A surface that mixes oily side chains with charged ones poses a double problem: a binder has to shield the nonpolar parts from water without stranding any polar group that it covers. The target here, an HPt domain-containing protein from Alphaproteobacteria, offers such a surface on its helices, and the binder is a 73-residue minibinder. All structures and effects of sequence changes below are inferred by computation, not measured.

Target sequence: MSVVRRFYPEVSLRDLIGEPGGIKIGAALEQASANIEMMRDDGMAAIDAKIAKLQSLTANDNLDDLASCYPISDEIFAEAGAFGLTEVSRVAHSLCSLLSAESLLLVPRQAVRVHLEAMVALRSAAISNSPALRTAVLAELTRLSARFAT

Starting binder: SEEDLVDLEPFLLEGFEDEFSVGAEAPMKDGKPIARVRAKKKMIQFIRSRAKFWLKIFFPGVDITEDNVEIES

Backbone model:
Amino acid sequence: MSVVRRFYPEVSLRDLIGEPGGIKIGAALEQASANIEMMRDDGMAAIDAKIAKLQSLTANDNLDDLASCYPISDEIFAEAGAFGLTEVSRVAHSLCSLLSAESLLLVPRQAVRVHLEAMVALRSAAISNSPALRTAVLAELTRLSARFAT
Amino acid sequence: SEEDLVDLEPFLLEGFEDEFSVGAEAPMKDGKPIARVRAKKKMIQFIRSRAKFWLKIFFPGVDITEDNVEIES
């Protein structure tokens, strides 16, 4: 049952740079598209695991755990759009903005929770398959966030 | 002077086209890919993570760090 596999990339950056004429835009775009498709399932699973980690870190009132949410939300922001999760990326960006407050004591815990609820909702089958429902989730988050800002 | 460079702008702006104005390209510098990003100061920290991610996608097998991202404001 053991499988020996090569784990090196099929084409390295050095190989691309070493070709006459340098890196070609067409080859770079084809490589990036292939990389995204190869990693899609793992990338989406990683997004879901990060959302679950955020839920775990916010299940209590610990400020160190809350501070730890920023880098995780930043990773979701950076990565989710590549896999078609544009709305998740927007929510993650909004959460990063919320967690950038001068003091974490000033961050409304209800605002953090509704951001996480929005991420979870956007990953559910019913909502993720409906552009109208995804838009509605973002609109509701915006409405709720405005109430917490005052 | 640079020939065909990877245009990072569409990848950095995905989902935020109505909120951001970003110019970005990925030239080579000293054998390393660099994301040159022109963004307003208030958005730099959020854009930096996307630039790093996309450099890893475009240049697999290269060790991409914060030094690979240059922000112009």

Each round makes substitutions in the baseline, the best binder so far, which is replaced only when a variant improves on it.

## Round 1: Position 16

Phe16Tyr adds a hydroxyl to a binder loop residue that rests against target Phe77, Arg90 and His93. Against the target, it makes for an essentially unchanged binder in the prediction, and the baseline stays. Tyrosine keeps Phe77 and hydrogen-bonds to His93, but the binder moves, Tyr16 leaves Arg90, and binder Phe53 leaves target Ala78. The gain and the losses may cancel.

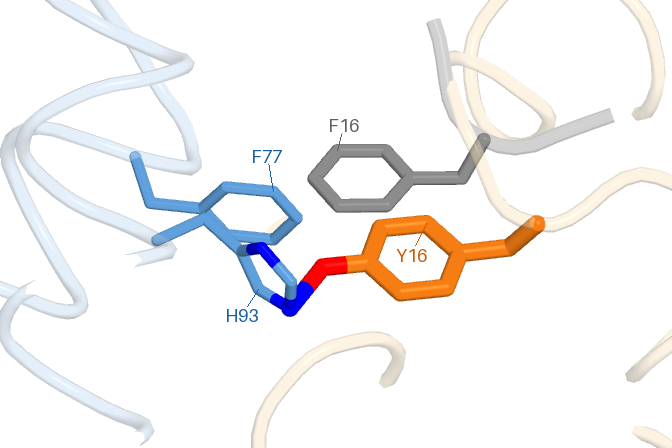
Phe16Tyr with target Phe77 and His93, the old side chain in gray, the new one in orange and target residues in blue. In every panel, a dashed line is a polar contact in that particular model; some don't hold up in repeat predictions, and the text doesn't count them.

## Round 2: Position 3

Glu3Leu removes a charge from a loop residue that only grazes target Gly21. Should it be made, recognition of the target is expected to continue about as before, so it is not kept. In a shifted pose, leucine brushes target Ile17 and Glu19, probably burying too little surface to matter.

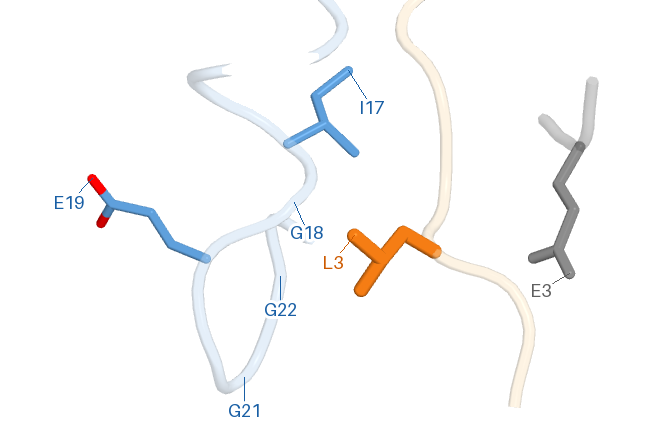
Glu3Leu with target residues Ile17 through Gly22 nearby, including Glu19 and Gly21.

## Round 3: Position 11

Phe11Ile puts a branched aliphatic side chain in the binder's first helix, where the ring lies against target Leu29. Judged against the baseline, this variant's predicted hold is looser, and it is dropped. No reliable binding arrangement emerges. Isoleucine is also hydrophobic, so the likely difficulty is its shape or shorter reach.

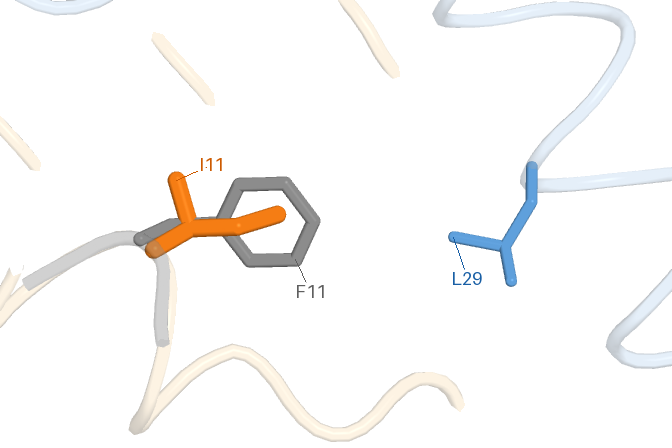
Phe11Ile beside target Leu29.

## Round 4: Positions 14 and 58

Glu14Asp/Phe58His changes two contacts. Loop residue Glu14 lies against target Gly81 and Thr86 and hydrogen-bonds to the latter, while Phe58, in the second helix, covers target Ala28, Leu29 and Ala32.

If edited this way, the binder is predicted to bind less strongly, and the pair is discarded. Its placement is uncertain. Aspartate may fall short of Thr86, or histidine may be too polar for its patch, but the effects cannot be separated.

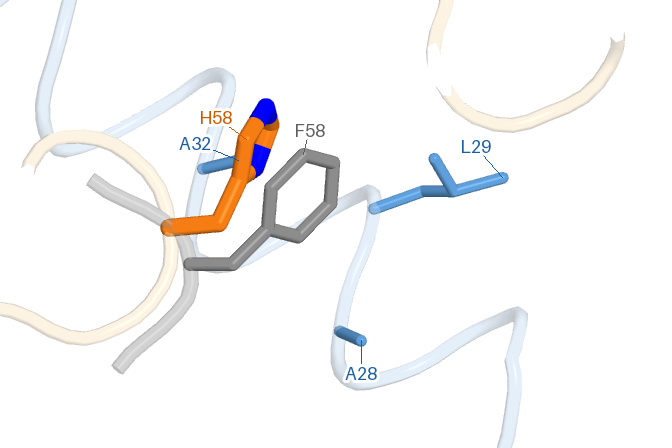
Phe58His with target Ala28, Leu29 and Ala32, the variant laid onto the earlier pose.

## Round 5: Positions 16 and 50

Phe16Leu/Arg50Tyr replaces the ring that meets target Phe77, Arg90 and His93, along with an arginine in the second helix. Arg50 lies along target Phe77 and Ala78 and hydrogen-bonds to Ser89 and the Phe77 backbone.

Versus the baseline, the pair is predicted to bind worse, and it is set aside. The complex cannot be modelled with confidence. Losing either the aromatic contact or the arginine's hydrogen bonds could be responsible.

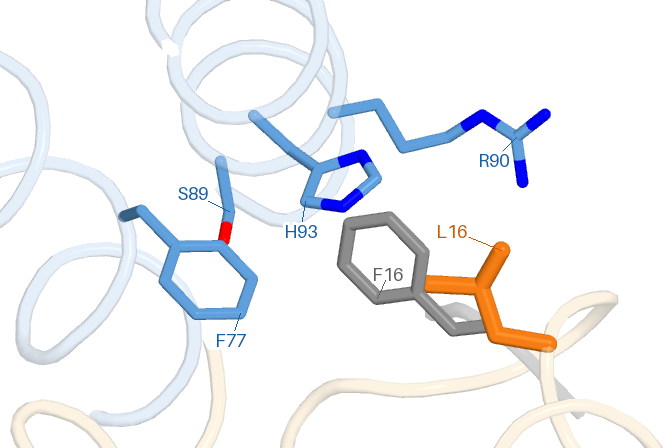
Phe16Leu with target Phe77, Ser89, Arg90 and His93, the variant laid onto the earlier pose.

## Round 6: Position 6

Val6Ile lengthens a loop side chain that just reaches target Ile25 and Ala28. Against the target, it makes for a better predicted binder and becomes the baseline. Ile6 now settles against Ala28. The extra carbon plausibly closes a small nonpolar gap while preserving valine's branching.

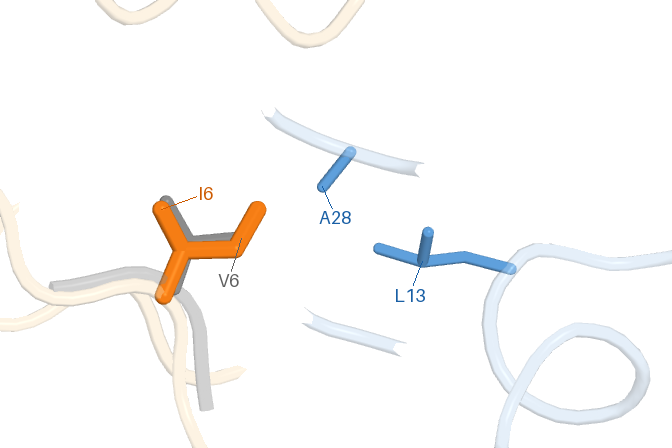
Val6Ile with target Leu13 and Ala28.

## Round 7: Position 46

Phe46Ala removes a ring from the second helix that contacts target Tyr70, Phe77, His93 and Cys96. Should it be made, recognition is predicted to deteriorate, so Phe46 stays.

Alanine retains only Phe77. As the binder repositions, its Met43 meets target His93, but Ile6 leaves target Ala28 and Glu14 leaves target Gly81. A methyl group apparently cannot fill this largely aromatic patch.

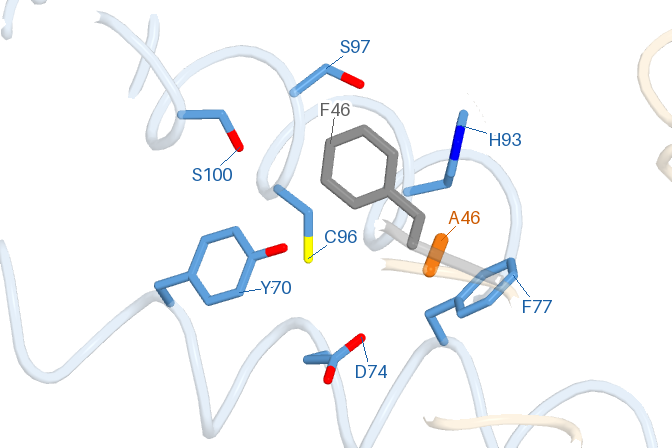
Phe46Ala amid target residues including Tyr70, Phe77, His93 and Cys96.

## Round 8: Position 50

Arg50Tyr, now alone, replaces the arginine that runs along target Phe77 and Ala78 and bonds to Ser89 and the Phe77 backbone. Judged against the baseline, the variant's computed hold is far looser, and it is rejected.

No dependable pose is found. A rigid phenol probably cannot reproduce the hydrogen bonds of a flexible side chain with several donors. This substitution could account for round 5, leaving the effect of Phe16Leu unknown.

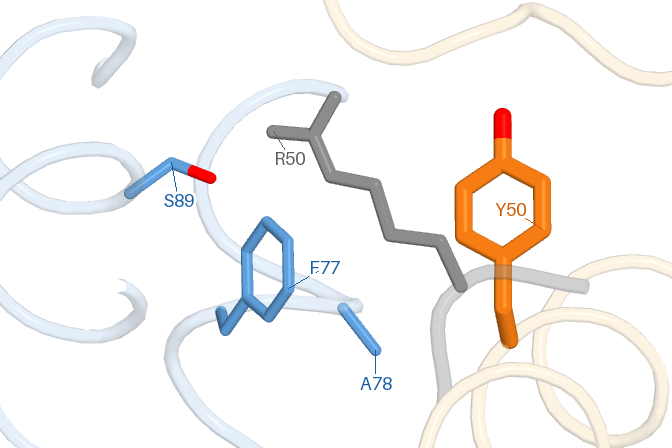
Arg50Tyr with target Phe77, Ala78 and Ser89.

## Round 9: Position 20

Phe20Ile alters a loop residue in glancing contact with target His93. If so edited, the binder is expected to bind less strongly, and the baseline stands. Isoleucine finds no lasting partner, the binder moves, and its Ile6 loses target Ala28. The ring may help position the loop, since its light contact hardly explains the loss.

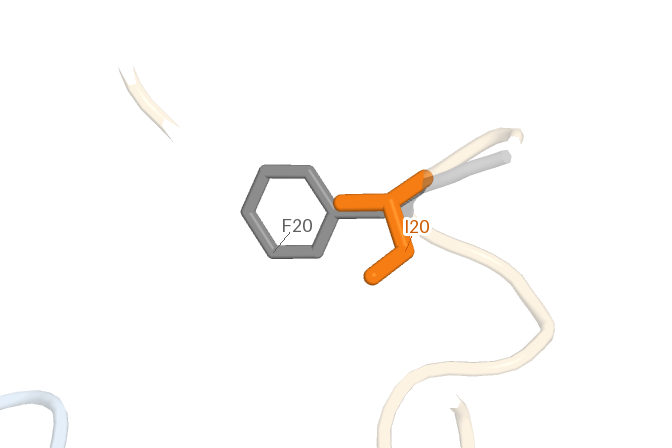
Phe20Ile, with no target residue close enough to be drawn.

## Round 10: Position 11

Phe11Trp enlarges the ring that sits against target Leu29. Versus the baseline, it is predicted to bind far worse and is not adopted. The binder's position can no longer be assigned reliably. With both isoleucine and tryptophan disfavored, this spot seems to need phenylalanine's particular size and shape.

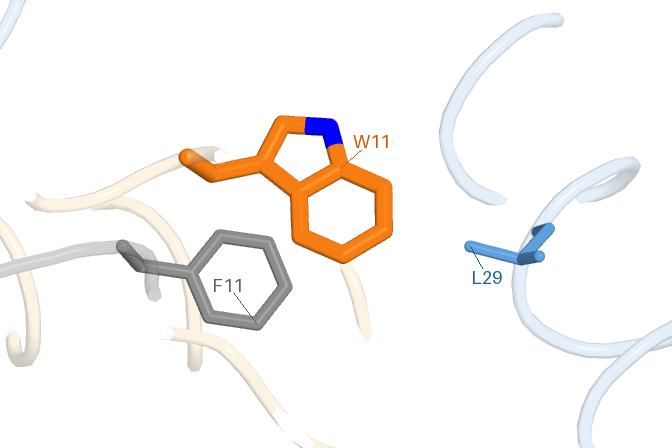
Phe11Trp beside target Leu29.

## Round 11: Position 3

Glu3Ala trims a loop residue that has no persistent target contact in this baseline. Against the target, it makes for a practically unchanged binder by computation, so Glu3 remains. Alanine merely skims target Ile25, consistent with a position that contributes little.

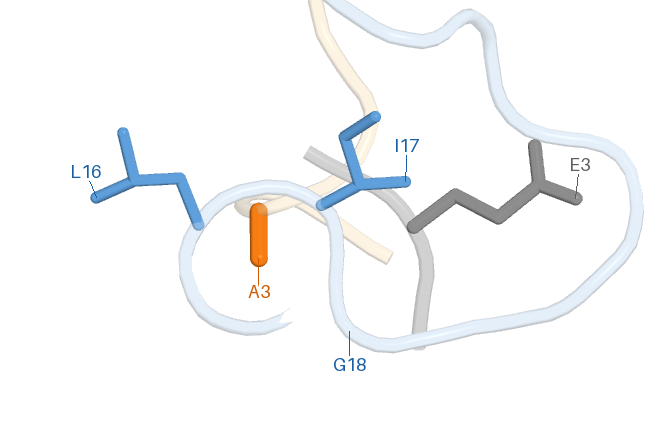
Glu3Ala with target Leu16, Ile17 and Gly18.

## Round 12: Positions 53 and 57

Phe53Tyr/Ile57Gln makes the second helix more polar. Phe53 lies against target Glu79 and Ala82. Ile57 nestles among target Ala32, Ile36 and Met39, and a backbone hydrogen bond links it to Asn35.

Should both be made, predicted recognition deteriorates sharply, and neither is kept. There is no trustworthy pose to inspect. Burying polar groups against a mostly nonpolar surface is a likely cost, though neither substitution can be singled out.

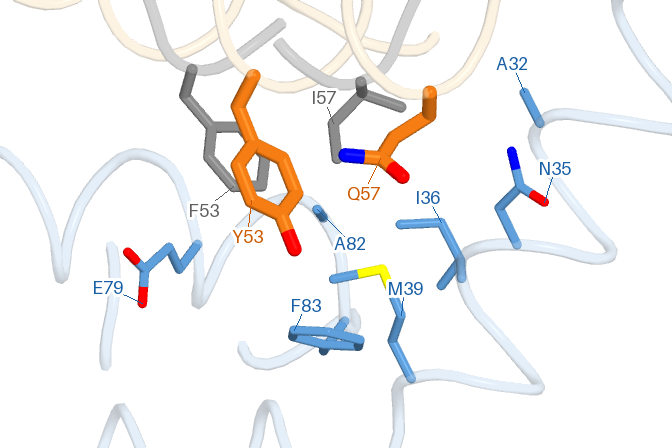
Phe53Tyr/Ile57Gln with target residues including Ala32, Ile36, Met39, Glu79 and Ala82.

## Round 13: Position 60

Pro60Asp changes a loop residue just past the second helix that lightly touches target Asn35. Judged against the baseline, the variant's modelled hold is looser, so proline stays. The docking becomes uncertain. Aspartate frees the backbone and adds a charge, either of which might unsettle the neighboring hydrophobic contacts.

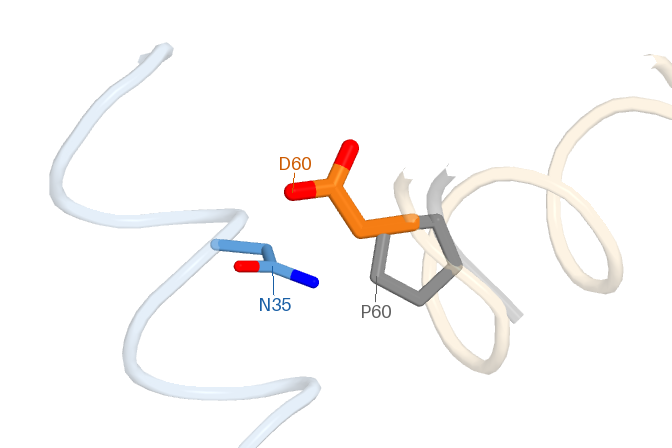
Pro60Asp beside target Asn35.

## Round 14: Positions 43 and 72

Met43Arg/Glu72Ile alters the second helix and the third strand, at residues with no regular target contact. If edited this way, the binder is predicted to bind more strongly, and both substitutions enter the baseline.

Arg43 only grazes target His93, and Ile72 stays off the target. The binder reseats, however: its Phe16 gains target Ser89, Phe20 meets target Phe77, and Asp18 forms a salt bridge with target Arg90, while Glu14 loses target Gly81. The benefit appears indirect and cannot be assigned to either substitution.

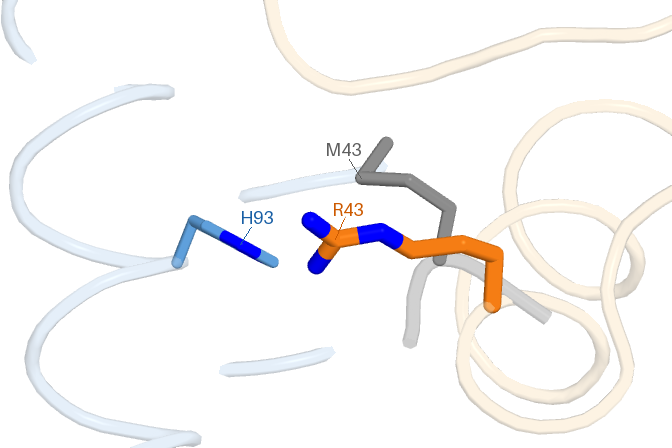
Met43Arg beside target His93.

## Round 15: Positions 5 and 66

Leu5Pro/Glu66Asp changes two loop residues, neither in sustained contact with the target. Versus the baseline, the pair is predicted to bind better and is carried forward.

Neither new residue engages the target. In the adjusted pose, binder Glu14 regains target Gly81 and Phe53 gives up target Met39. Proline might stiffen its loop, but the contacts do not explain the gain or show which substitution matters.

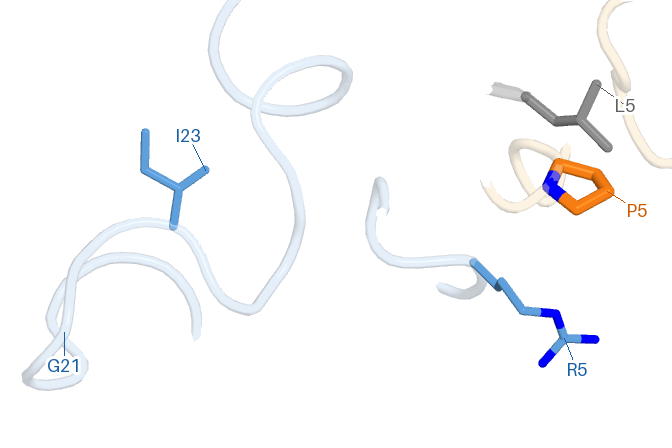
Leu5Pro with target Arg5, Gly21 and Ile23.

## Round 16: Position 40

Lys40Pro replaces a loop lysine that has no consistent partner on the target. Against the target, it makes for a worse predicted binder, and Lys40 is retained. The pose changes, though proline makes no lasting contact either. The contacts offer no explanation, but proline may not suit the backbone at this position.

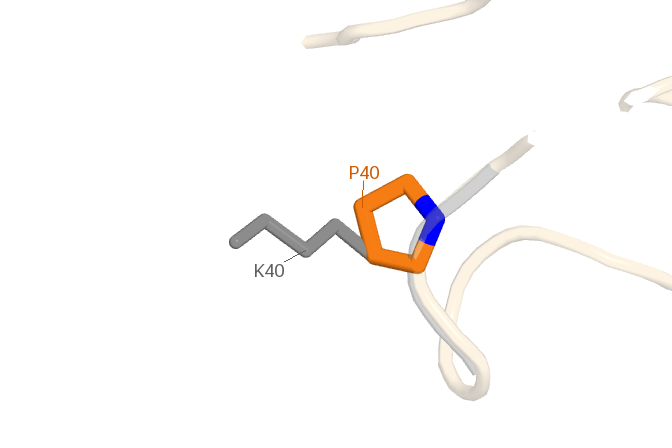
Lys40Pro, with no target residue close enough to be drawn.

## Round 17: Position 23

Gly23Glu adds a side chain in the binder's first strand, at a position with no stable target contact. Should it be made, recognition is expected to improve, and it joins the baseline.

Glu23 stays clear of the target, but the binder shifts and its Phe53 recovers target Met39. Replacing flexible glycine may steady the strand, an indirect effect that the contacts cannot confirm.

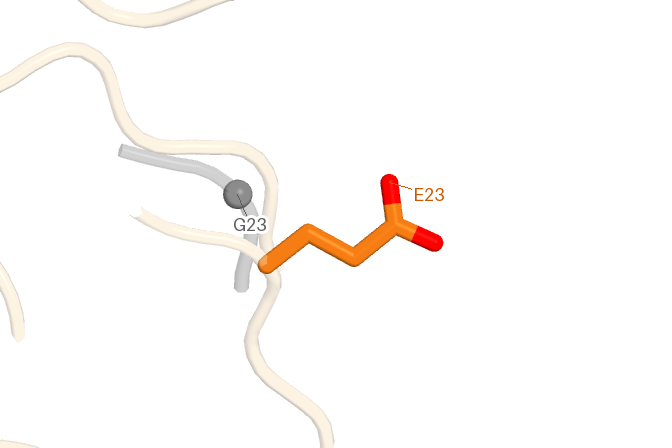
Gly23Glu, with no target residue close enough to be drawn.

## Round 18: Position 3

Glu3Ser places a small polar residue where glutamate still has no fixed target partner. Judged against the baseline, the variant's predicted hold is neither appreciably firmer nor looser, so it is not kept. The pose moves, but serine also lacks a partner. Like leucine and alanine, it suggests that this side chain matters little.

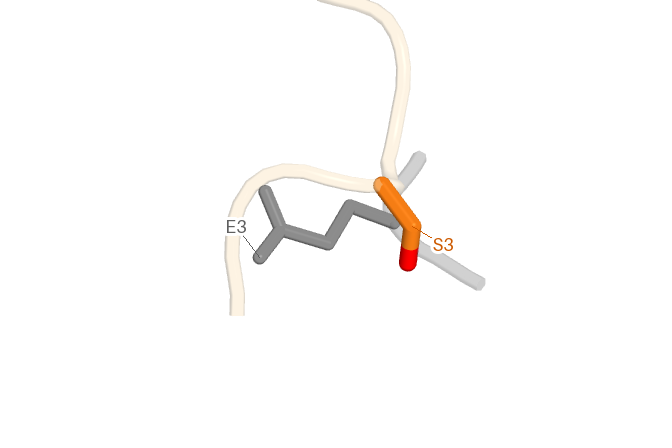
Glu3Ser, with no target residue close enough to be drawn.

## What this target asks of a binder

The best design carries Leu5Pro/Val6Ile/Gly23Glu/Met43Arg/Glu66Asp/Glu72Ile. It is predicted to bind far better than the starting binder, with a confidently modelled interface.

Final binder: SEEDPIDLEPFLLEGFEDEFSVEAEAPMKDGKPIARVRAKKKRIQFIRSRAKFWLKIFFPGVDITDDNVEIIS

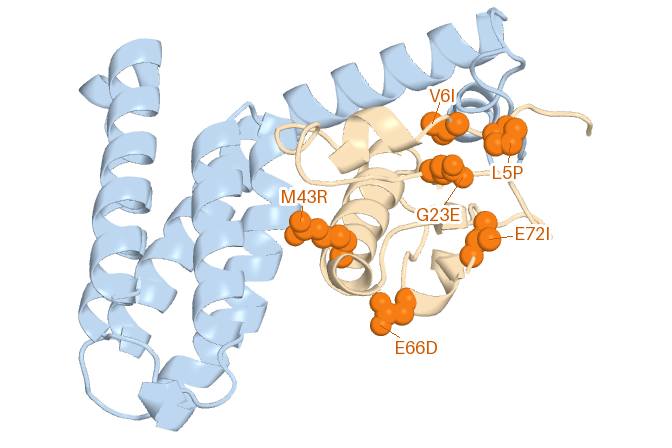
The final complex, with the target in pale blue, the binder in pale orange and the side chains that differ from the start as orange spheres.

The predictions favor a nonpolar face on the binder's second helix. Phe46 covers target Phe77, His93 and Cys96, where a large ring does better than alanine. Phe53, Trp54, Ile57 and Phe58 spread over target Ala28, Ala32, Ile36, Met39, Ala82 and Phe83. Elsewhere, the predictions prefer phenylalanine at binder position 11, against target Leu29, and at position 20, which ends up against target Phe77 and His93. Position 16 accepts phenylalanine or tyrosine.

Among the polar contacts, the clearest predicted preference is for binder Arg50, bonded to target Ser89 and the Phe77 backbone. The final model also pairs binder Glu14 with target Thr86, Gln45 with Tyr70, Ser49 with Asp74, and both Glu19 and the Gly15 backbone with Arg90, though none of these is tested alone.

The predictions argue against resizing Phe11, shrinking Phe46, putting tyrosine at 50, aspartate at 60 or proline at 40, and making the tested polar replacements at 53 and 57 together. They favor keeping the central contacts and exploring the edges and scaffold, where every predicted gain arises. Isoleucine at 6 is one such gain, although its Ala28 contact is not among those of the final model, and the others appear to act indirectly, perhaps by changing how the existing side chains sit on the target.